# Changing a nanobody against an HxlR-type protein, one residue at a time

The target was an HTH hxlR-type domain-containing protein from the Terrabacteria group: METRTYAIGVEATMDVIGGKWKPIILCNLRHGAMRPSDLKRGITGISQKMLTQQLRELEEDNIIERKVYNQVPPKVEYYLSDYGQSLSAVLDNLCNWGESHVAHLQEQGQEIYLKCED

The starting binder was a 122-residue nanobody (VHH): EVQLLESGGGEVQPGGSLRLSCAASGFTISDYQSSWYRQAPGKQREWVSVISTDGKTLYAESVKGRFTISRDNAKNTLYLQMSSLRAEDTAVYYCTSLIFPEDPDKLGRNYWGQGTLVTVKP

Structure prediction before any mutation:
Amino acid sequence: METRTYAIGVEATMDVIGGKWKPIILCNLRHGAMRPSDLKRGITGISQKMLTQQLRELEEDNIIERKVYNQVPPKVEYYLSDYGQSLSAVLDNLCNWGESHVAHLQEQGQEIYLKCED
Amino acid sequence: EVQLLESGGGEVQPGGSLRLSCAASGFTISDYQSSWYRQAPGKQREWVSVISTDGKTLYAESVKGRFTISRDNAKNTLYLQMSSLRAEDTAVYYCTSLIFPEDPDKLGRNYWGQGTLVTVKP
């Protein structure tokens, strides 16, 4: 049997949350469940097809789970799984570094802004 | 009304033990996944442990082997048993549950307690 070997730990991290969209989706889920439509609206530039594929991959990796409500019309929400919560500190650090980076660029005179978070 | 109330914090010597409690009201604790988080002064809130609806548990690497999450369904209460405490464990500890409301217009949300302070003295 072949053994999978990573040179450094971040390679394993990227296998799970790599790409533009997965970290952004996961950061949106830090505070609770979201419907696919809420995620689509909240993530600028993501297509419906891309969102659907990203959610499927995260679910297959057991990072997020899906809850289907027995109602009419059906409501579907995604949320961080038990295992996905172990990424909370990583996601927080990504967001905080990004915020600090924006502040750094603002101090250099760039006109960039973050939207207010709840 | 959904409420989570932590208790059991206090001052303890290094190597000591504490048991934190999180009393749930307004919902059944075993119906939802529940977690402990902690926040040291000037630091970001960090995940500590989770217990799933089926009783599986996971722990942050920094606390594995020292902390045990559990719940008592009859008392509707979540616990965190902490042992071999270290100075770096000093923080306010919060419990949280991800609760899915019956109201079709509301999303599942994490509800948080107000926290209980654990201080490990040098």

Residues are numbered sequentially along each chain, without an antibody numbering scheme. The site had two parts. The nanobody's CDR1, CDR2 and framework met a mostly helical stretch of the target, from L80 to N96. Its CDR3 lay against the target loop from G32 to R35 and against strands carrying K67, Y69, K75, E77 and Y79.

All structures and binding effects were computed, and none was measured. Each design made one change to the reference, meaning the best design so far, which at first was the starting nanobody.

## Q33M

The first design put methionine in place of CDR1's Q33, which hydrogen-bonded to the backbone of target L80. Its predicted binding was judged better, and it became the reference.

M33 rested against target S81, D82 and Q85. Target D82 also gained a hydrogen bond from binder S52 and a salt bridge from binder K56, while CDR3 lost a contact with target G32 and a hydrogen bond to R35. A closer fit around D82 probably outweighed those losses.

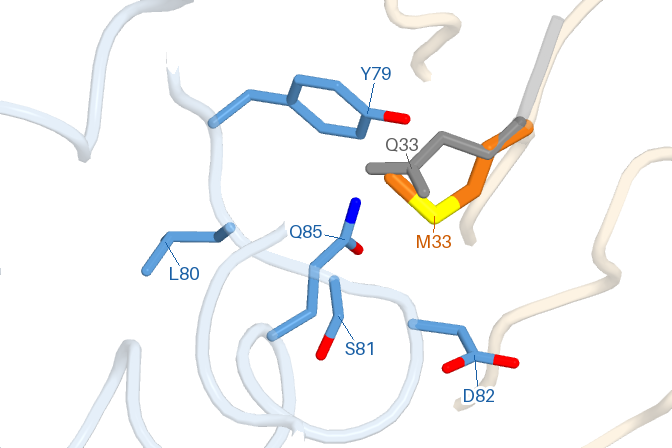
Q33M, with the old side chain in gray, the new one in orange and target Y79, L80, S81, D82 and Q85 in blue. Here and below, any dashes link polar atoms that lie close in one sampled model; the discussion ignores those that don't recur across predictions.

## S35H

S35 in CDR1, a hydrogen-bond partner of target Q85, became histidine. Modelled binding was far weaker than the reference's. No reliable pose emerged, perhaps because the ring did not fit a space suited to serine.

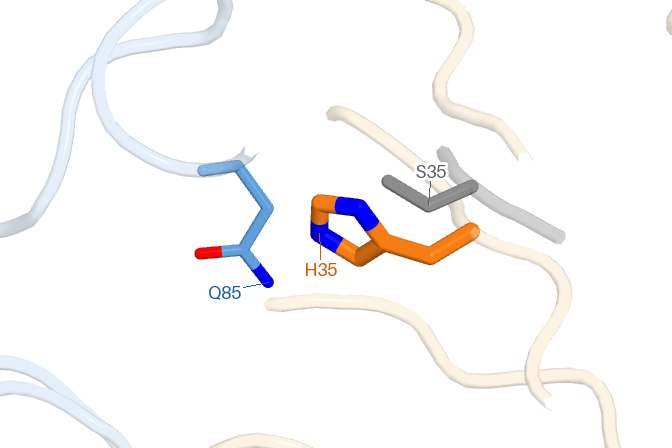
S35H beside target Q85.

## G108M

Methionine replaced G108 in CDR3, whose backbone hydrogen-bonded to target E77 and to the backbone of target A33. In models of the complex, this design bound much less favorably than the reference. Its placement was uncertain, but such close backbone pairing probably left little room for a side chain.

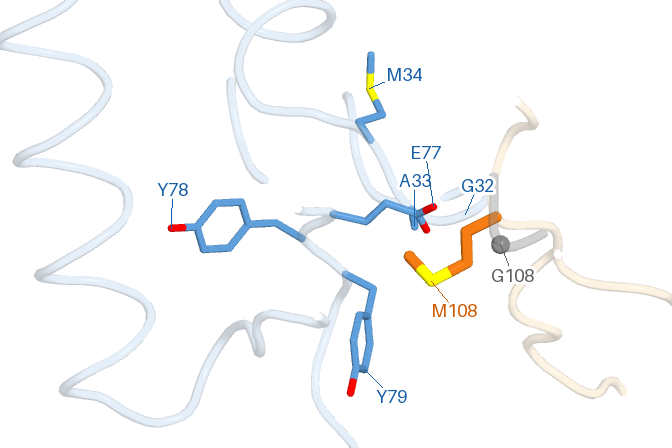
G108M laid onto the reference pose, near target A33, E77 and Y79.

## N110D

CDR3's N110, which only grazed target R30, H31 and G32, became aspartate. The change appeared to compromise predicted binding severely, and no dependable complex was found. Since the two side chains are similar in size, the negative charge was the likelier cause.

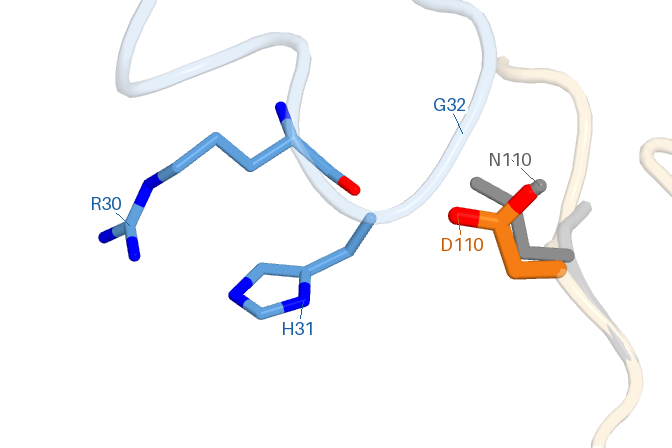
N110D overlaid on the reference pose, with target R30, H31 and G32.

## S52K

S52 in CDR2, hydrogen-bonded to target D82, was changed to lysine. Judged against the reference, the design's computed hold was far looser, and its pose was unresolved. Lysine can pair with aspartate, but it may have been too long to do so here.

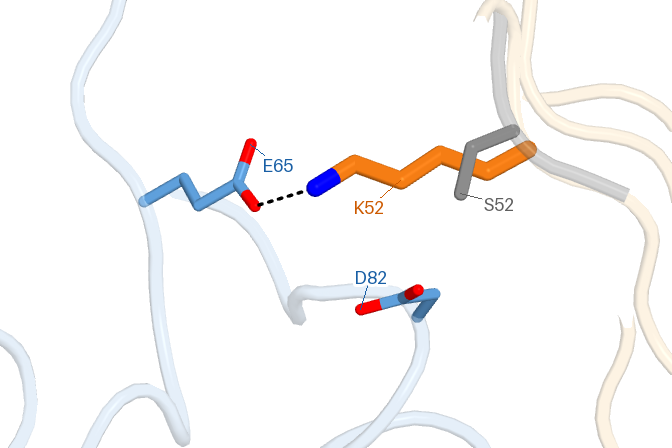
S52K with target E65 and D82.

## S52D

The same serine, the partner of target D82, next became aspartate. Introducing S52D was predicted to lower binding. The new carboxylate sat close to that of D82, so repulsion probably replaced a favorable contact.

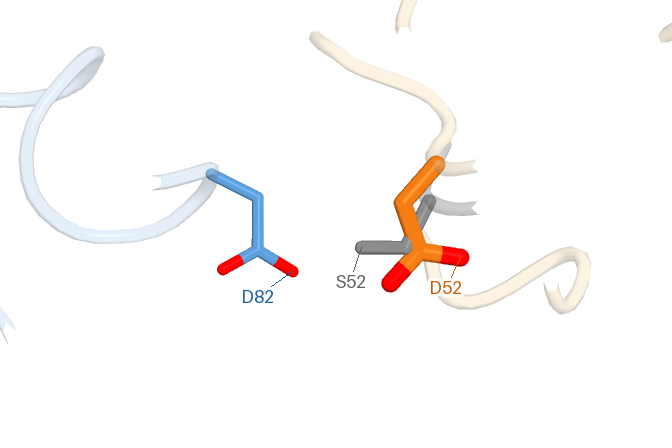
S52D beside target D82.

## F100G

Glycine replaced CDR3's F100, whose ring lay against target K67 and Y79. Set against the reference, predicted binding was judged far worse. The design had no trustworthy pose, plausibly because CDR3 had lost a support on the target's strands.

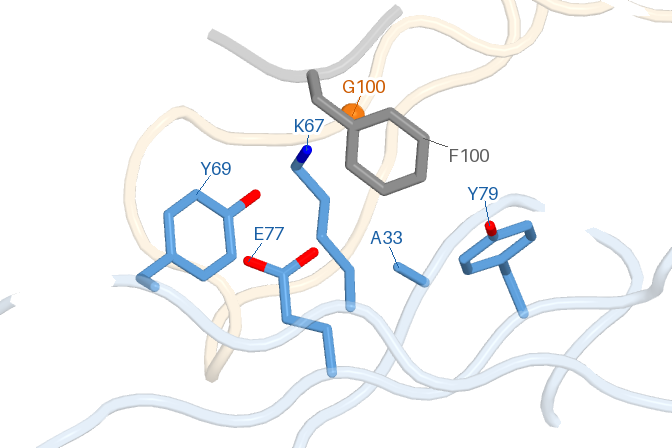
F100G placed on the reference pose, near target K67, Y69 and Y79.

## F100Y

Tyrosine at the same position added a hydroxyl to the ring that touched target K67 and Y79. Computed binding was much weaker than the reference's, with no convincing arrangement of the complex. The hydroxyl may have lacked room or a polar partner, which with F100G suggested a close fit for phenylalanine.

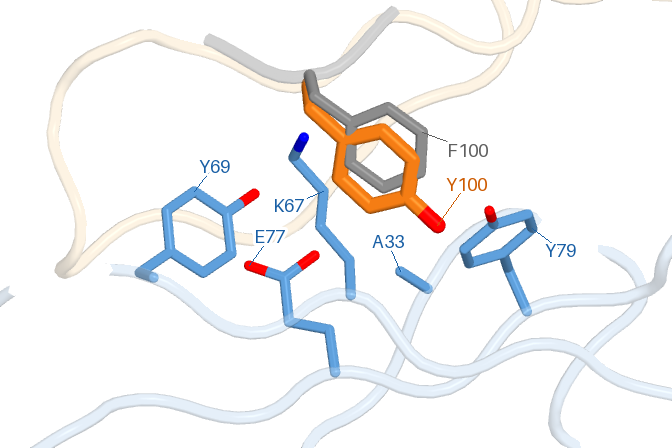
F100Y laid onto the reference pose, near target K67, E77 and Y79.

## D103Q

D103 in CDR3, in marginal contact with target K75, became glutamine. In the modelled complex, this design bound about as favorably as the reference, and the change was not kept. Q103 hydrogen-bonded to K75 through its backbone, so the side chain probably mattered little.

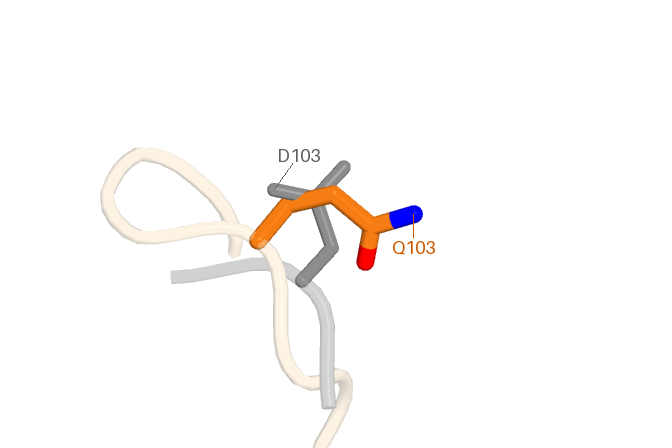
D103Q, with no target residue close enough to be drawn.

## G108V

Valine replaced binder G108, the backbone partner of target A33 and E77. The change appeared to undermine predicted binding badly. No pose was credible, and the branched side chain probably crowded the target, as suspected for methionine.

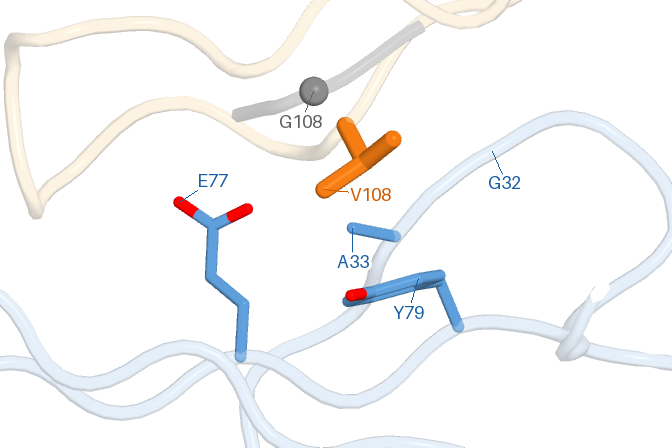
G108V overlaid on the reference pose, with target G32, A33, E77 and Y79.

## N110S

Binder N110, lightly touching target R30, H31 and G32, was shortened to serine. The predicted hold was neither clearly firmer nor looser, so the reference stayed. S110 formed a backbone-to-backbone hydrogen bond with target H31. A small neutral residue seemed acceptable where aspartate had not been.

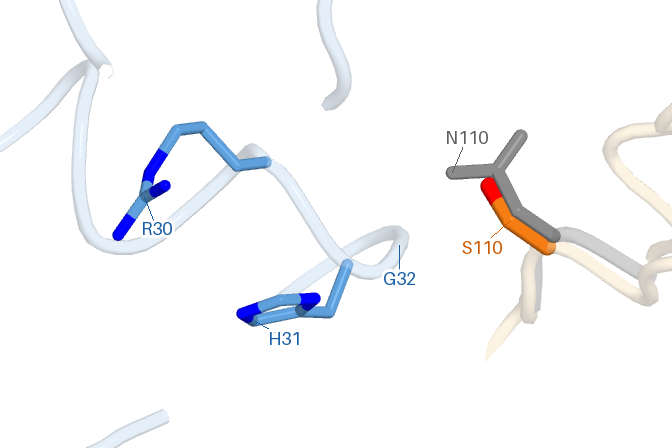
N110S with target R30, H31 and G32.

## L58G

L58 in CDR2, nestled against target D82 and Y83, became glycine. Introducing L58G was expected to lower binding sharply. The nanobody could not be placed with confidence, which suggested that leucine's nonpolar bulk had helped seat it on the helix.

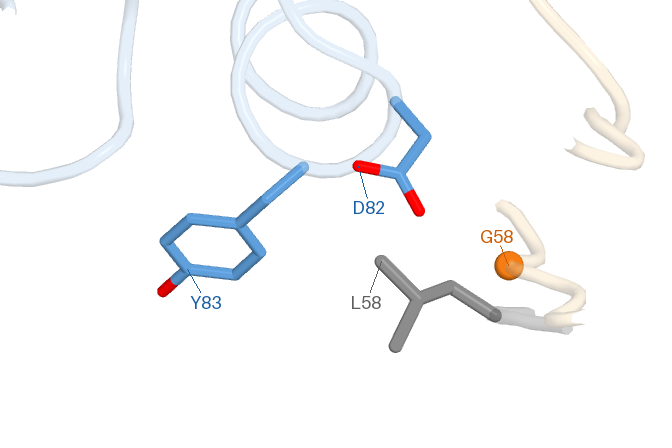
L58G beside target D82 and Y83.

## V50T

CDR2's V50, which leaned on target D82, became threonine. Computed binding was judged roughly equivalent to the reference's, and valine was retained.

T50 still touched D82, probably because threonine shares valine's shape. Binder Y37 switched its hydrogen bond from target S88 to Q85, while binder S35 lost its bond to Q85.

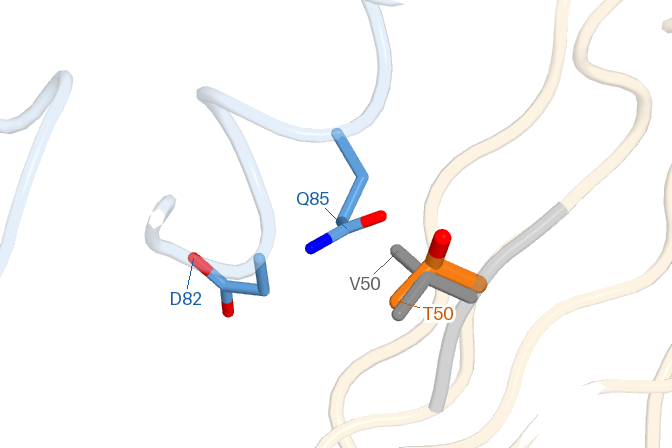
V50T with target D82 and Q85.

## G108A

Alanine added a methyl group to binder G108, whose backbone bonded to target A33 and E77. Modelled binding was weaker than the reference's.

A108 kept the bond to A33 but lost the one to E77. Binder K56 lost its salt bridge with target D82, and binder Y37 replaced S35 in bonding to target Q85. The penalty was milder than with valine or methionine, consistent with crowding.

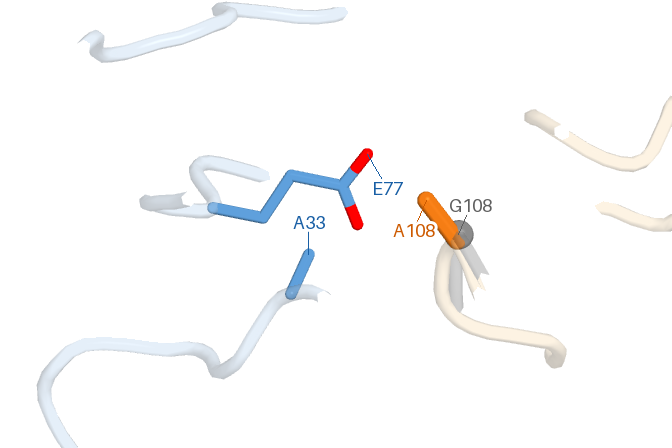
G108A beside target A33 and E77.

## V50R

Arginine replaced binder V50 where it met target D82. In models of the complex, the design bound far less favorably than the reference and had no well-defined pose. Arginine's bulk probably outweighed any attraction to the aspartate.

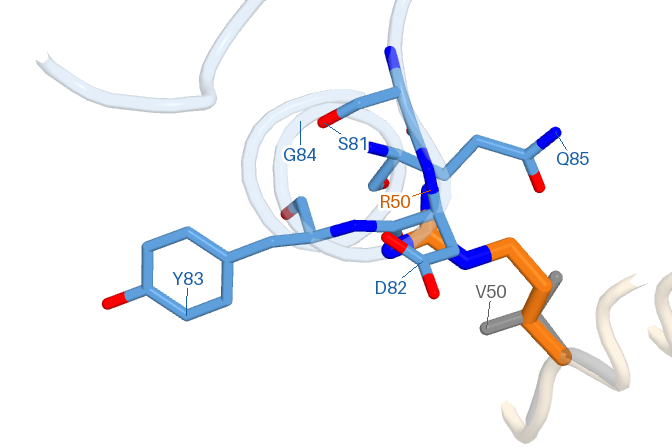
V50R placed on the reference pose, along target S81 to Q85.

## L98D

CDR3's L98, resting on target Y79, became aspartate. The change appeared to damage predicted binding heavily, leaving the new contacts uncertain. Burying a charge against an aromatic ring in place of a nonpolar side chain was probably costly.

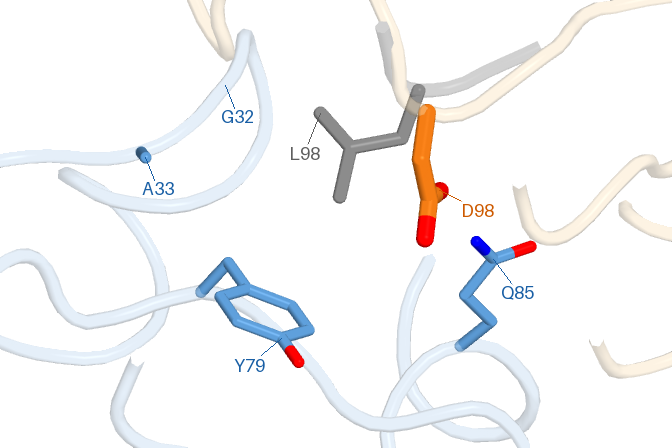
L98D laid onto the reference pose, with target G32, A33, Y79 and Q85.

## V50I

Isoleucine extended binder V50, the neighbor of target D82, by one carbon. Judged against the reference, the computed hold was looser.

I50 touched target Q85 as well as D82, but binder M33, S35 and W47 lost contacts with Q85. Binder Y37 gained a hydrogen bond to Q85, and binder S52 settled against D82. The extra bulk seemed to disturb more than it added.

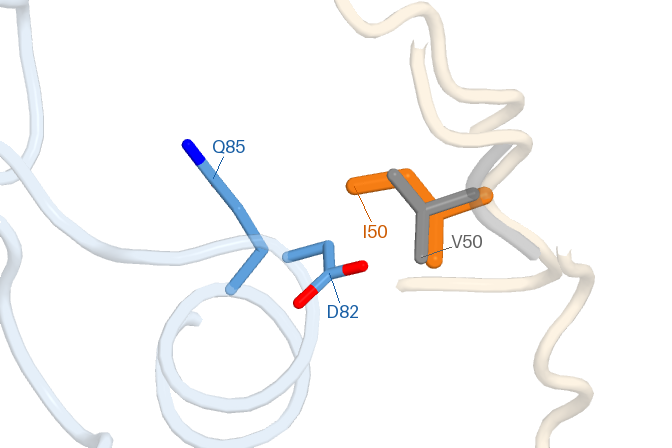
V50I beside target D82 and Q85.

## N110Y

Tyrosine replaced binder N110, which skimmed target R30, H31 and G32. Introducing N110Y was predicted to raise binding, and this design, which also carried Q33M, became the reference.

Y110 lay against target H31 and G32. Target Q85 also gained a hydrogen bond from binder W47 and a contact with binder V50. The large, uncharged ring probably covered loop surface that asparagine and serine could not.

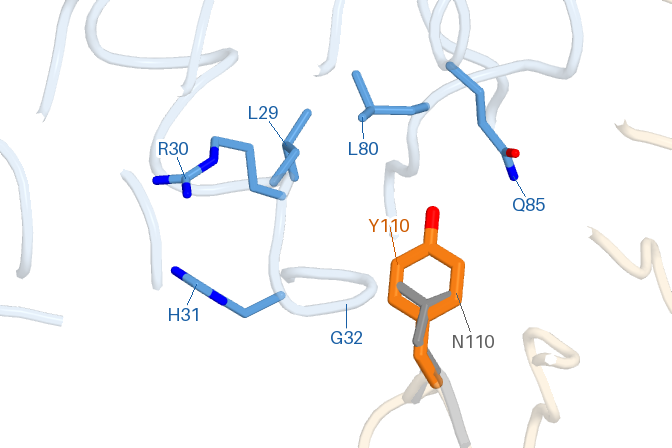
N110Y with target L29 to G32, L80 and Q85.

## D54S

D54 in CDR2, which had no persistent contact with the target, became serine. Predicted binding was judged better than the reference's, and the change was kept.

S54 made no lasting contact either, and binder S52 lost its hydrogen bond to target D82, so the contacts did not explain the gain. Removing a negative charge from the loop facing D82 may have helped.

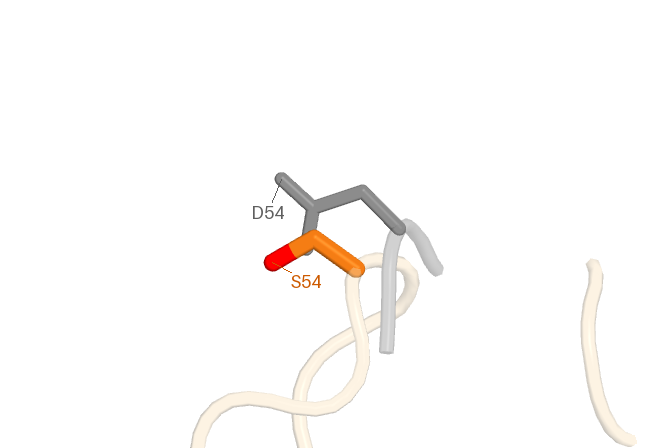
D54S, with no target residue near enough to be drawn.

## Q33M, D54S and N110Y together

The best design overall combined these three changes: EVQLLESGGGEVQPGGSLRLSCAASGFTISDYMSSWYRQAPGKQREWVSVISTSGKTLYAESVKGRFTISRDNAKNTLYLQMSSLRAEDTAVYYCTSLIFPEDPDKLGRYYWGQGTLVTVKP

Its predicted binding was far better than the starting nanobody's, although its interface was modelled with only moderate confidence.

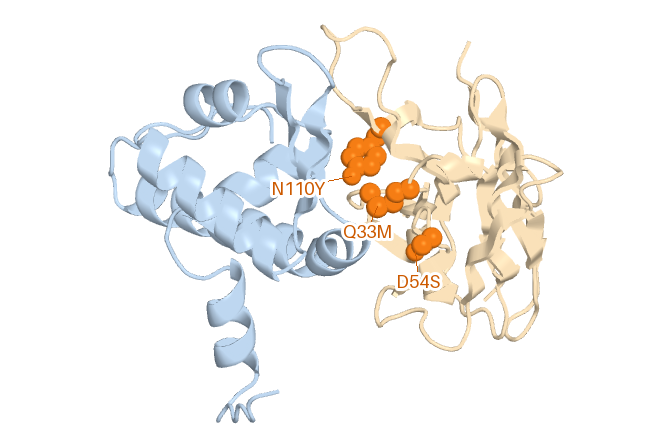
The whole final complex, with the target in pale blue, the binder in pale orange and the side chains from Q33M, D54S and N110Y as orange spheres.

## What this target wants from a binder

Around target D82 and Q85, the predictions favored close packing by uncharged binder residues: methionine at 33, leucine at 58, a valine-sized side chain at 50, and small serines at 35 and 52. Serine was also preferred to aspartate at 54. Framework Q44 and W47 extended the interface along the helix, but neither was varied.

On the target's loop and strands, the predictions favored nonpolar L98 and F100 in the binder, both against target Y79. They also favored glycine at 108 for backbone bonds to target A33 and E77, and tyrosine at 110 over target H31 and G32. Binder P104 and L107 made contacts but went untested, while position 103 tolerated glutamine.

The binder changes to avoid, by these predictions, were added bulk at 35, 50, 52 or 108, negative charge at 52, 98 or 110, loss of the side chain at 58 or 100, and a hydroxyl on F100. Even long, positive side chains near target D82 fared poorly, which suggested that a residue had to fit before its charge could help.